The target is the P-II family nitrogen regulator from Kiloniella laminariae.

Target sequence: MSDKKQPKLVVIITESVIETTLLTDLEVLGVKGFTISDVRGRGHRGTRAGEWGIDGNIRIEIVCGESLSDQILAFLEQKYYDNYAMITYCSDVSVIRPEKFLG

Starting nanobody sequence: QVQLQESGGGLVQPGGSLRLSCAASGSIFSVLLPGWYRQTPGNQRELVATITLDGITFYADSLKGRFTISRENAENTVYLQMNSLKPEDTAIYYCKYLIKSSSSSYKSYWGQGTQVTVSS

Structure prediction before any mutation:
């Protein structure tokens, strides 16, 4: 079982106000495709106390290989988690023609 | 059990240079995104620089190209070259490693911090 052959789904739920900056950074990391939806919810993460508003959130979905998924999660933790409301998680997925996403 | 060893801090005159290093050791599966932060008294830590596995670098906007992050993958070591140092660069500098510990979990490790003092 090779880690390079397992496609991943990365989900990012965060404040809509950072959408443009976040998408630019993800594209620099090598993210080529994503889906964005407007969502409602509440989440609190980071080193600062505070409450995340229910409205004004986005959900970003990215299908990619494990290496890129790991780097996305690492990058978000380094640059965004301490300063913005953000939840991320990753799951294994099956996709048609997985070599397009592994790389 | 990951241990970070920082070095390279100290006292320097304005305009001088320092090179910080941070080596990670222990049971390391994969080092994902090492980086440097700094903190002055009364303020929160701010990201200084981080570098991806592929060598893509991100810097805080306020540094204006005076600092360079690099990594040596064979030794799990990250460096911060700091040039043209100014008194406002005086801070405790921390390295941070985000490491994939196994399966589907990630764990952050922080260095103990190294003091950089730029005296006028």
């Amino acid at each position: 079982m090779s880690d390079k052959k397992q496609p991943k789904l990365v989900v990012i739920i965060t404040e809509s106000v950072i959408e443009t900056t976040l998408l630019t950074d993800l594209e620099v990391l090598g993210v080529k495709g994503f889906t964005i939806s407007d969502v409602r919810g509440r989440g609190h993460r980071g080193t600062r106390a505070g409450e995340w508003g229910i409205d004004g959130n986005i959900r970003i979905e990215i299908v990619c290989g494990e290496s890129l998924s790991d780097q996305i999660l690492a990058f978000l933790e380094q640059k965004y988690y301490d300063n913005y409301a953000m939840i991320t998680y990753c799951s294994d997925v099956s996709v048609i023609r997985p070599e397009k996403f592994l790389g | 059990q990951v241990q970070l060893q920082e070095s390279g801090g100290g006292l320097v005159q304005p305009g001088g240079s320092l090179r910080l290093s941070c080596a990670a050791s222990g049971s390391i599966f994969s080092v994902l995104l090492p980086g440097w932060y700094r903190q002055t008294p009364g303020n929160q830590r701010e990201l200084v620089a981080t570098i991806t596995l592929d060598g893509i670098t991100f810097y805080a906007d306020s540094l204006k190209g005076r600092f360079t992050i690099s990594r040596e993958n064979a030794e799990n070591t990250v460096y911060l070259q700091m040039n043209s140092l100014k008194p406002e660069d005086t801070a405790i500098y921390y390295c941070k490693y985000l490491i994939k510990s196994s399966s589907s979990s990630y764990k952050s490790y922080w260095g103990q911090g190294t003091q950089v003092t730029v005296s006028s």

Every structure and binding outcome here comes from a computed prediction of the interface, not from a measurement.

The first candidate combined Leu32→Tyr in the nanobody's CDR1 loop with Ser108→Tyr in CDR3 (residues are numbered sequentially along each chain). The starting nanobody had no reliable placement on the target, so neither original residue had known contacts. Predicted binding was reduced. The two tyrosines did not settle the placement, and the starting sequence remained the template, the best design so far on which each candidate was built.

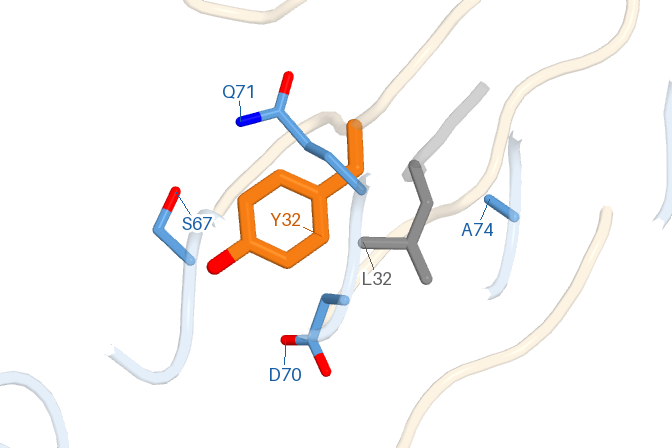
Leu32→Tyr near target Ser67, Asp70, Gln71 and Ala74, with the old side chain gray, the new one orange and target residues blue. Dashes in these pictures mark polar contacts in a single prediction; only those that persist from model to model count as bonds in the text.

Lys100→Tyr replaced a flexible, positively charged CDR3 residue, whose partners were unknown, with a neutral aromatic one. The mutation was predicted to be harmful. Losing the charge may have mattered, but there was no dependable pose to confirm that.

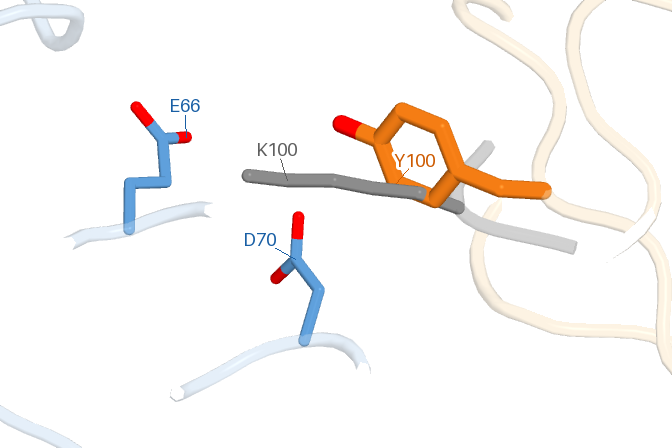
Lys100→Tyr beside target Glu66 and Asp70.

Gly35→Tyr added a large ring in CDR1, while Thr50→Ala trimmed a side chain in CDR2, again with no established contacts to start from. Predicted affinity was lower. The pose stayed uncertain, and the two effects could not be separated.

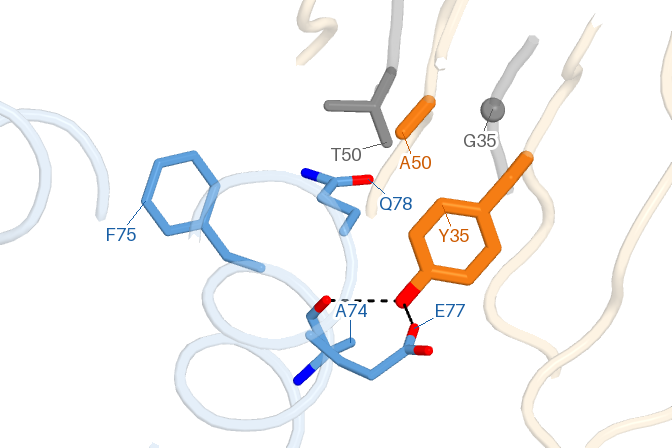
Gly35→Tyr and Thr50→Ala with target Ala74, Phe75, Glu77 and Gln78.

Next came Leu33→Lys in CDR1 with Leu98→Ile and Tyr106→Ile in CDR3, introducing a charge and two β-branched side chains at positions with no assigned partners. Together they reduced predicted binding. This candidate also failed to dock convincingly, leaving the cause open.

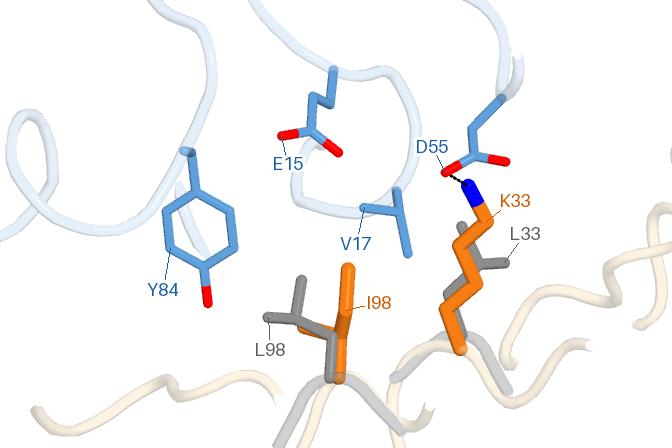
Leu33→Lys and Leu98→Ile near target Glu15, Val17, Asp55 and Tyr84, with the old binder laid onto the new pose.

Gly35→Arg, on its own, put a long, charged side chain where the unplaced template had none. It was predicted to be harmful. No trustworthy contacts emerged, though the arginine and the earlier tyrosine both suggested limited room at this position.

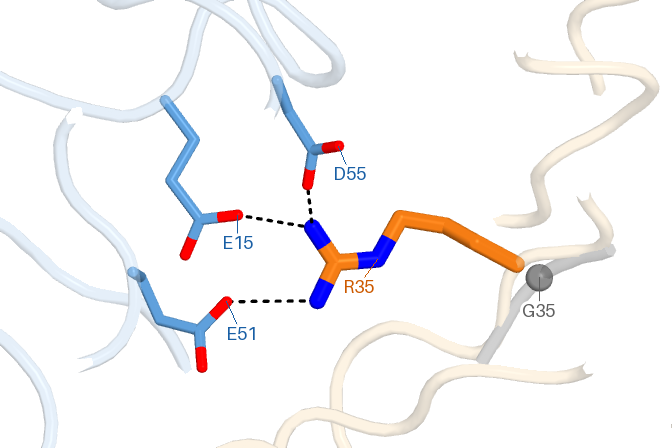
Gly35→Arg near target Glu15, Glu51 and Asp55, with the old binder laid onto the new pose.

Lys100→Gly and Ser108→Phe removed a charge and added a ring within CDR3, whose contacts were still undefined. Predicted affinity was lower, and the pose was too doubtful to say why. None of the mutations so far was kept.

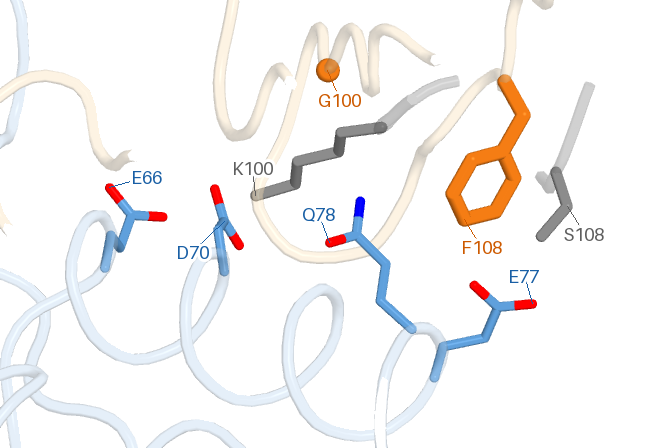
Lys100→Gly and Ser108→Phe with target Glu66, Asp70, Glu77 and Gln78.

Another candidate joined Asp54→Ala in CDR2 to Leu98→Thr and Tyr106→Phe in CDR3, all at positions without known partners. Predicted binding was improved, and this became the template. The nanobody now had a credible pose against a target helix: its Thr98 rested on target Ala74, and its Phe106 lay against target Asp70 and Leu73. Ala54 made no consistent contact. Removing a negative charge may have suited this acidic surface, and phenylalanine may have fitted the nonpolar patch better than tyrosine, but no single mutation could be credited.

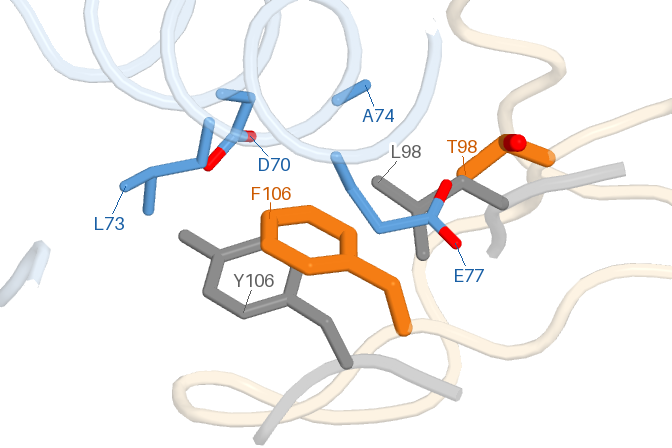
Tyr106→Phe and Leu98→Thr with target Asp70, Leu73, Ala74 and Glu77.

Lys96→Ile changed a CDR3 residue that formed a salt bridge with target Glu77. Predicted binding was essentially unchanged, so the template kept its lysine. Ile96 and Thr98 both leaned on target Gln78, and binder Ser108 gained a hydrogen bond to Glu77, while binder Thr50 lost one to Gln78. The new contacts plausibly offset the missing ones.

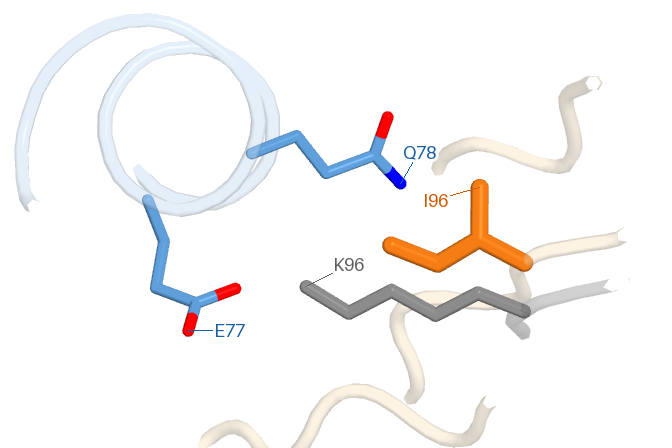
Lys96→Ile beside target Glu77 and Gln78.

Leu33→Val shortened a CDR1 residue that sat against target Ala74, Phe75 and Gln78 and hydrogen-bonded to Gln78 through its backbone. Predicted affinity was higher, and the mutation was carried forward. Valine kept all those contacts, but its surroundings shifted. Binder Thr50 now met Phe75, the Lys96 backbone bonded to Gln78, and Thr98 bonded to target Glu77. Hydrogen bonds from Thr50 to Gln78, and from the binder's Leu32 and Leu53 backbones to target Gln71, disappeared. The smaller hydrophobic side chain probably let the nanobody seat itself differently along the helix.

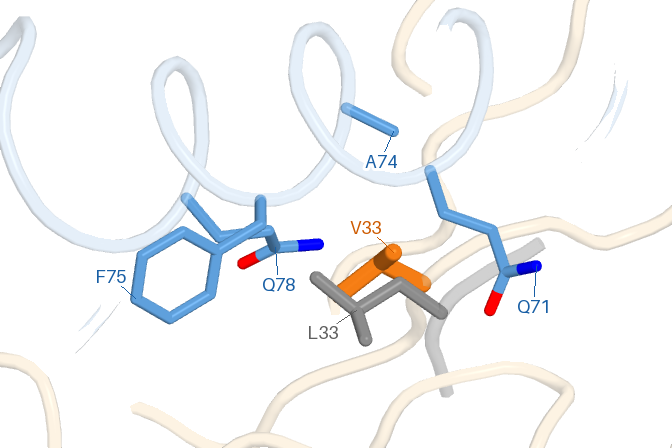
Leu33→Val with target Gln71, Ala74, Phe75 and Gln78.

In CDR2, Ile56→Leu and Phe58→Leu altered two residues that touched target Val28 and Leu29, with Phe58 also reaching target Asp25 and Phe75. The pair was predicted to be harmful and was dropped. The nanobody no longer had a well-defined position. Since both replacements were still hydrophobic, this patch seemed to need a particular shape, perhaps the broad face of the aromatic ring.

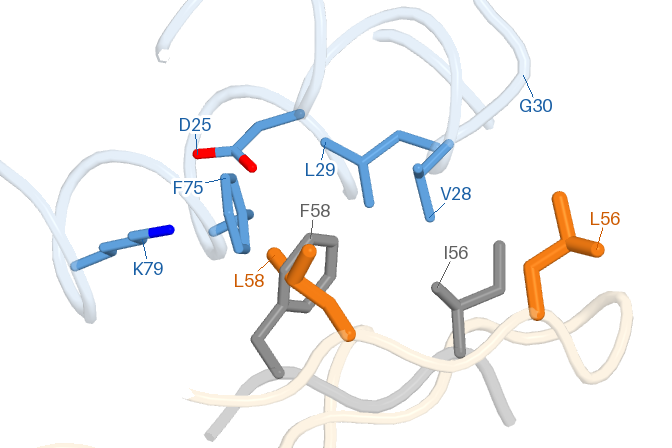
Ile56→Leu and Phe58→Leu with target Asp25, Val28, Leu29 and Phe75.

Phe106→Arg exchanged the CDR3 ring covering target Asp70, Leu73 and Ala74 for a positive charge. Predicted binding was reduced, and phenylalanine stayed. Arginine formed a salt bridge with Asp70 and still touched Leu73, and the binder's Leu53 backbone regained its bond to target Gln71. However, the Ala74 contact went, as did binder Lys96's salt bridge to target Glu77 and Thr98's hydrogen bonds to Glu77 and Gln78. The new charge pair apparently could not make up for the disturbance around it.

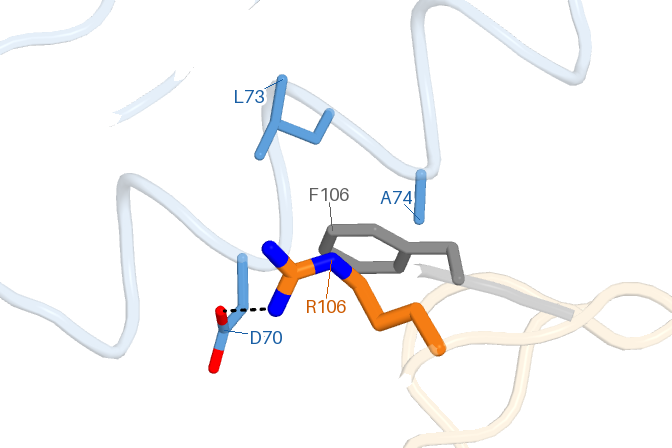
Phe106→Arg beside target Asp70, Leu73 and Ala74.

Val33→Trp, Tyr97→Gly and Ser108→Asn were tried together. In the template, Val33 nestled against target Ala74, Phe75 and Gln78, while in CDR3 Tyr97 grazed Gln78 and Ser108 hydrogen-bonded to target Glu77. Predicted affinity was far lower, and the template stood. No reliable pose remained. Tryptophan may have been too large for a spot that preferred valine to leucine, or glycine may have loosened the base of CDR3; a cost from asparagine was also possible.

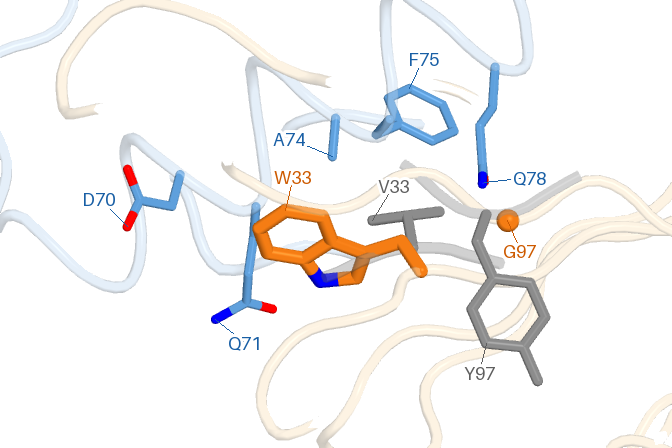
Val33→Trp and Tyr97→Gly with target Asp70, Gln71, Ala74, Phe75 and Gln78.

The next candidate carried Gly35→His, Thr52→Leu and Ala54→Ser. Gly35 had only brushed target Gln78, Thr52 in CDR2 had lightly touched target Leu29 and Gln71, and the Ala54 backbone had bonded to Gln71. These mutations were predicted to be very harmful, and none was retained. The placement became uncertain again. Crowding by histidine or leucine was a reasonable explanation, since a small residue with little contact can still be what allows two surfaces to approach.

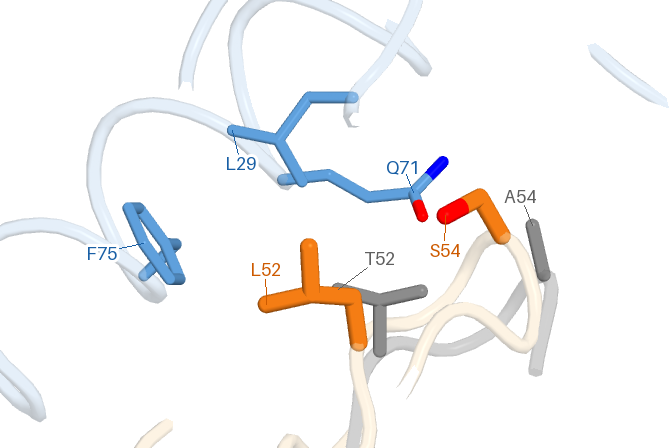
Thr52→Leu and Ala54→Ser near target Leu29, Gln71 and Phe75, with the candidate laid onto the template's pose.

Lys100→His replaced the CDR3 lysine that now formed salt bridges with target Glu66 and Asp70. Predicted binding was reduced, so lysine was kept. Histidine managed only a hydrogen bond to Asp70. Elsewhere, the binder's framework Tyr37 gained packing against target Gln78, and Thr98 lost its bond to that residue. Shorter and mostly neutral, histidine was probably a poor partner for two acidic side chains, a reading that also fitted the earlier tyrosine and glycine candidates.

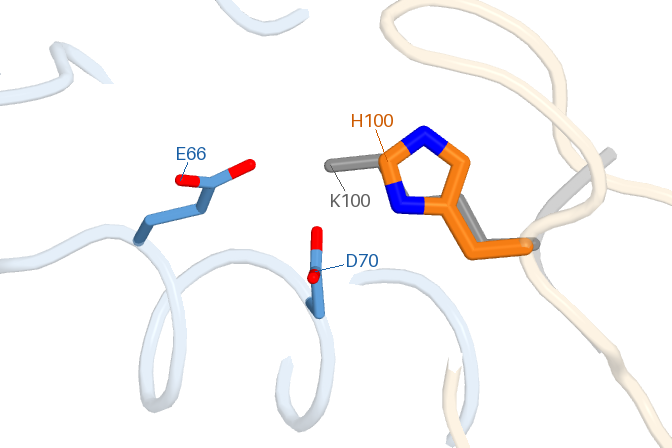
Lys100→His beside target Glu66 and Asp70.

Ser30→Ile and Pro34→Ser both fell in CDR1, where Ser30 had no lasting contact with the target and Pro34 only skimmed its Gln78. Predicted binding was greatly improved, and both mutations entered the template. Neither new residue touched the target any more than its predecessor, so their own contacts did not explain the gain. The neighbouring Gly35 backbone did acquire a hydrogen bond to Gln78, while binder Thr50 lost contact with target Phe75. Removing the rigid proline may have let the backbone adjust, although Ile30 could also have contributed.

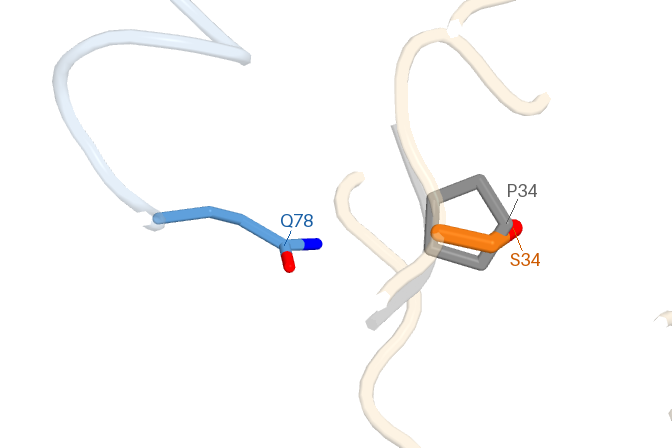
Pro34→Ser near target Gln78.

Ala54→Ser and Thr98→Val added a hydroxyl in CDR2 and removed one in CDR3. Ala54 had bonded to target Gln71 through its backbone, and Thr98 had rested on target Ala74 while hydrogen-bonding to Glu77 and Gln78. Predicted affinity was much lower, and the pair was set aside. Ser54 kept the backbone bond and added another bond to Gln71. Val98 still touched Ala74 but could not make threonine's hydrogen bonds. Target Gln78 also lost its bonds to the binder's Val33 and Gly35 backbones and to Tyr37, which now simply lay against it. Because valine and threonine are nearly the same size, the missing hydroxyl was the likelier cause, though neither mutation was tested alone.

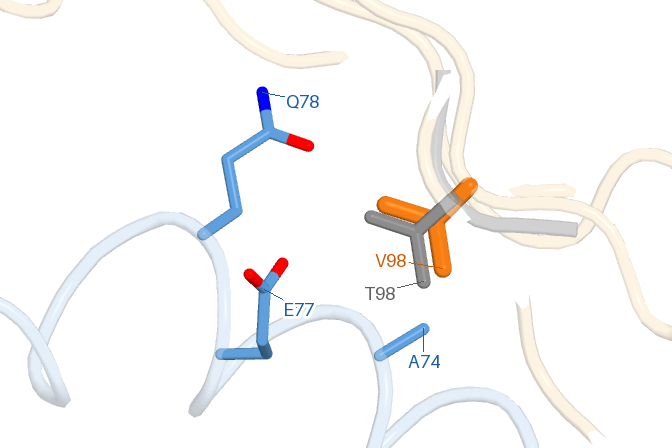
Thr98→Val with target Ala74, Glu77 and Gln78.

The best design overall carried Ser30→Ile, Leu33→Val, Pro34→Ser, Asp54→Ala, Leu98→Thr and Tyr106→Phe. Its predicted affinity was far higher than that of the starting nanobody, and its interface was modelled with confidence.

Final sequence: QVQLQESGGGLVQPGGSLRLSCAASGSIFIVLVSGWYRQTPGNQRELVATITLAGITFYADSLKGRFTISRENAENTVYLQMNSLKPEDTAIYYCKYTIKSSSSSFKSYWGQGTQVTVSS

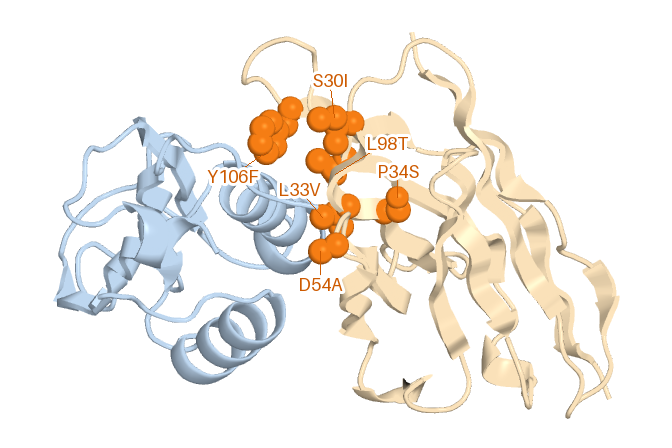
The whole final complex, with the target pale blue, the binder pale orange and side chains that differ from the start as orange spheres.

The predictions favored a binder that surrounded target Gln78 with hydrogen-bond partners: the backbones of Val33, Gly35 and Lys96, and the hydroxyls of Tyr37 and Thr98. Nonpolar contacts flanked this polar centre. A compact Val33 sat on target Ala74 and Phe75, binder Leu32 and Phe106 covered the helix around target Asp70 and Ala74, and binder Ile56 and the aromatic Phe58 met target Val28 and Leu29. The acidic target residues Glu66 and Asp70 were best served by lysine at binder position 100, whereas the salt bridge from Lys96 to target Glu77 was replaceable.

The predictions also favored the pairing of isoleucine at binder position 30 with serine in place of proline at 34. They argued against bulk at 33 and 35, leucines at both 56 and 58, arginine at 106, and losing the hydroxyl at 98 or the charge at 100, although several of these lessons came from combined mutations. Above all, they favored keeping the network around target Glu77 and Gln78, since candidates that gained a salt bridge or hydrogen bond elsewhere while breaking much of it had lower predicted affinity.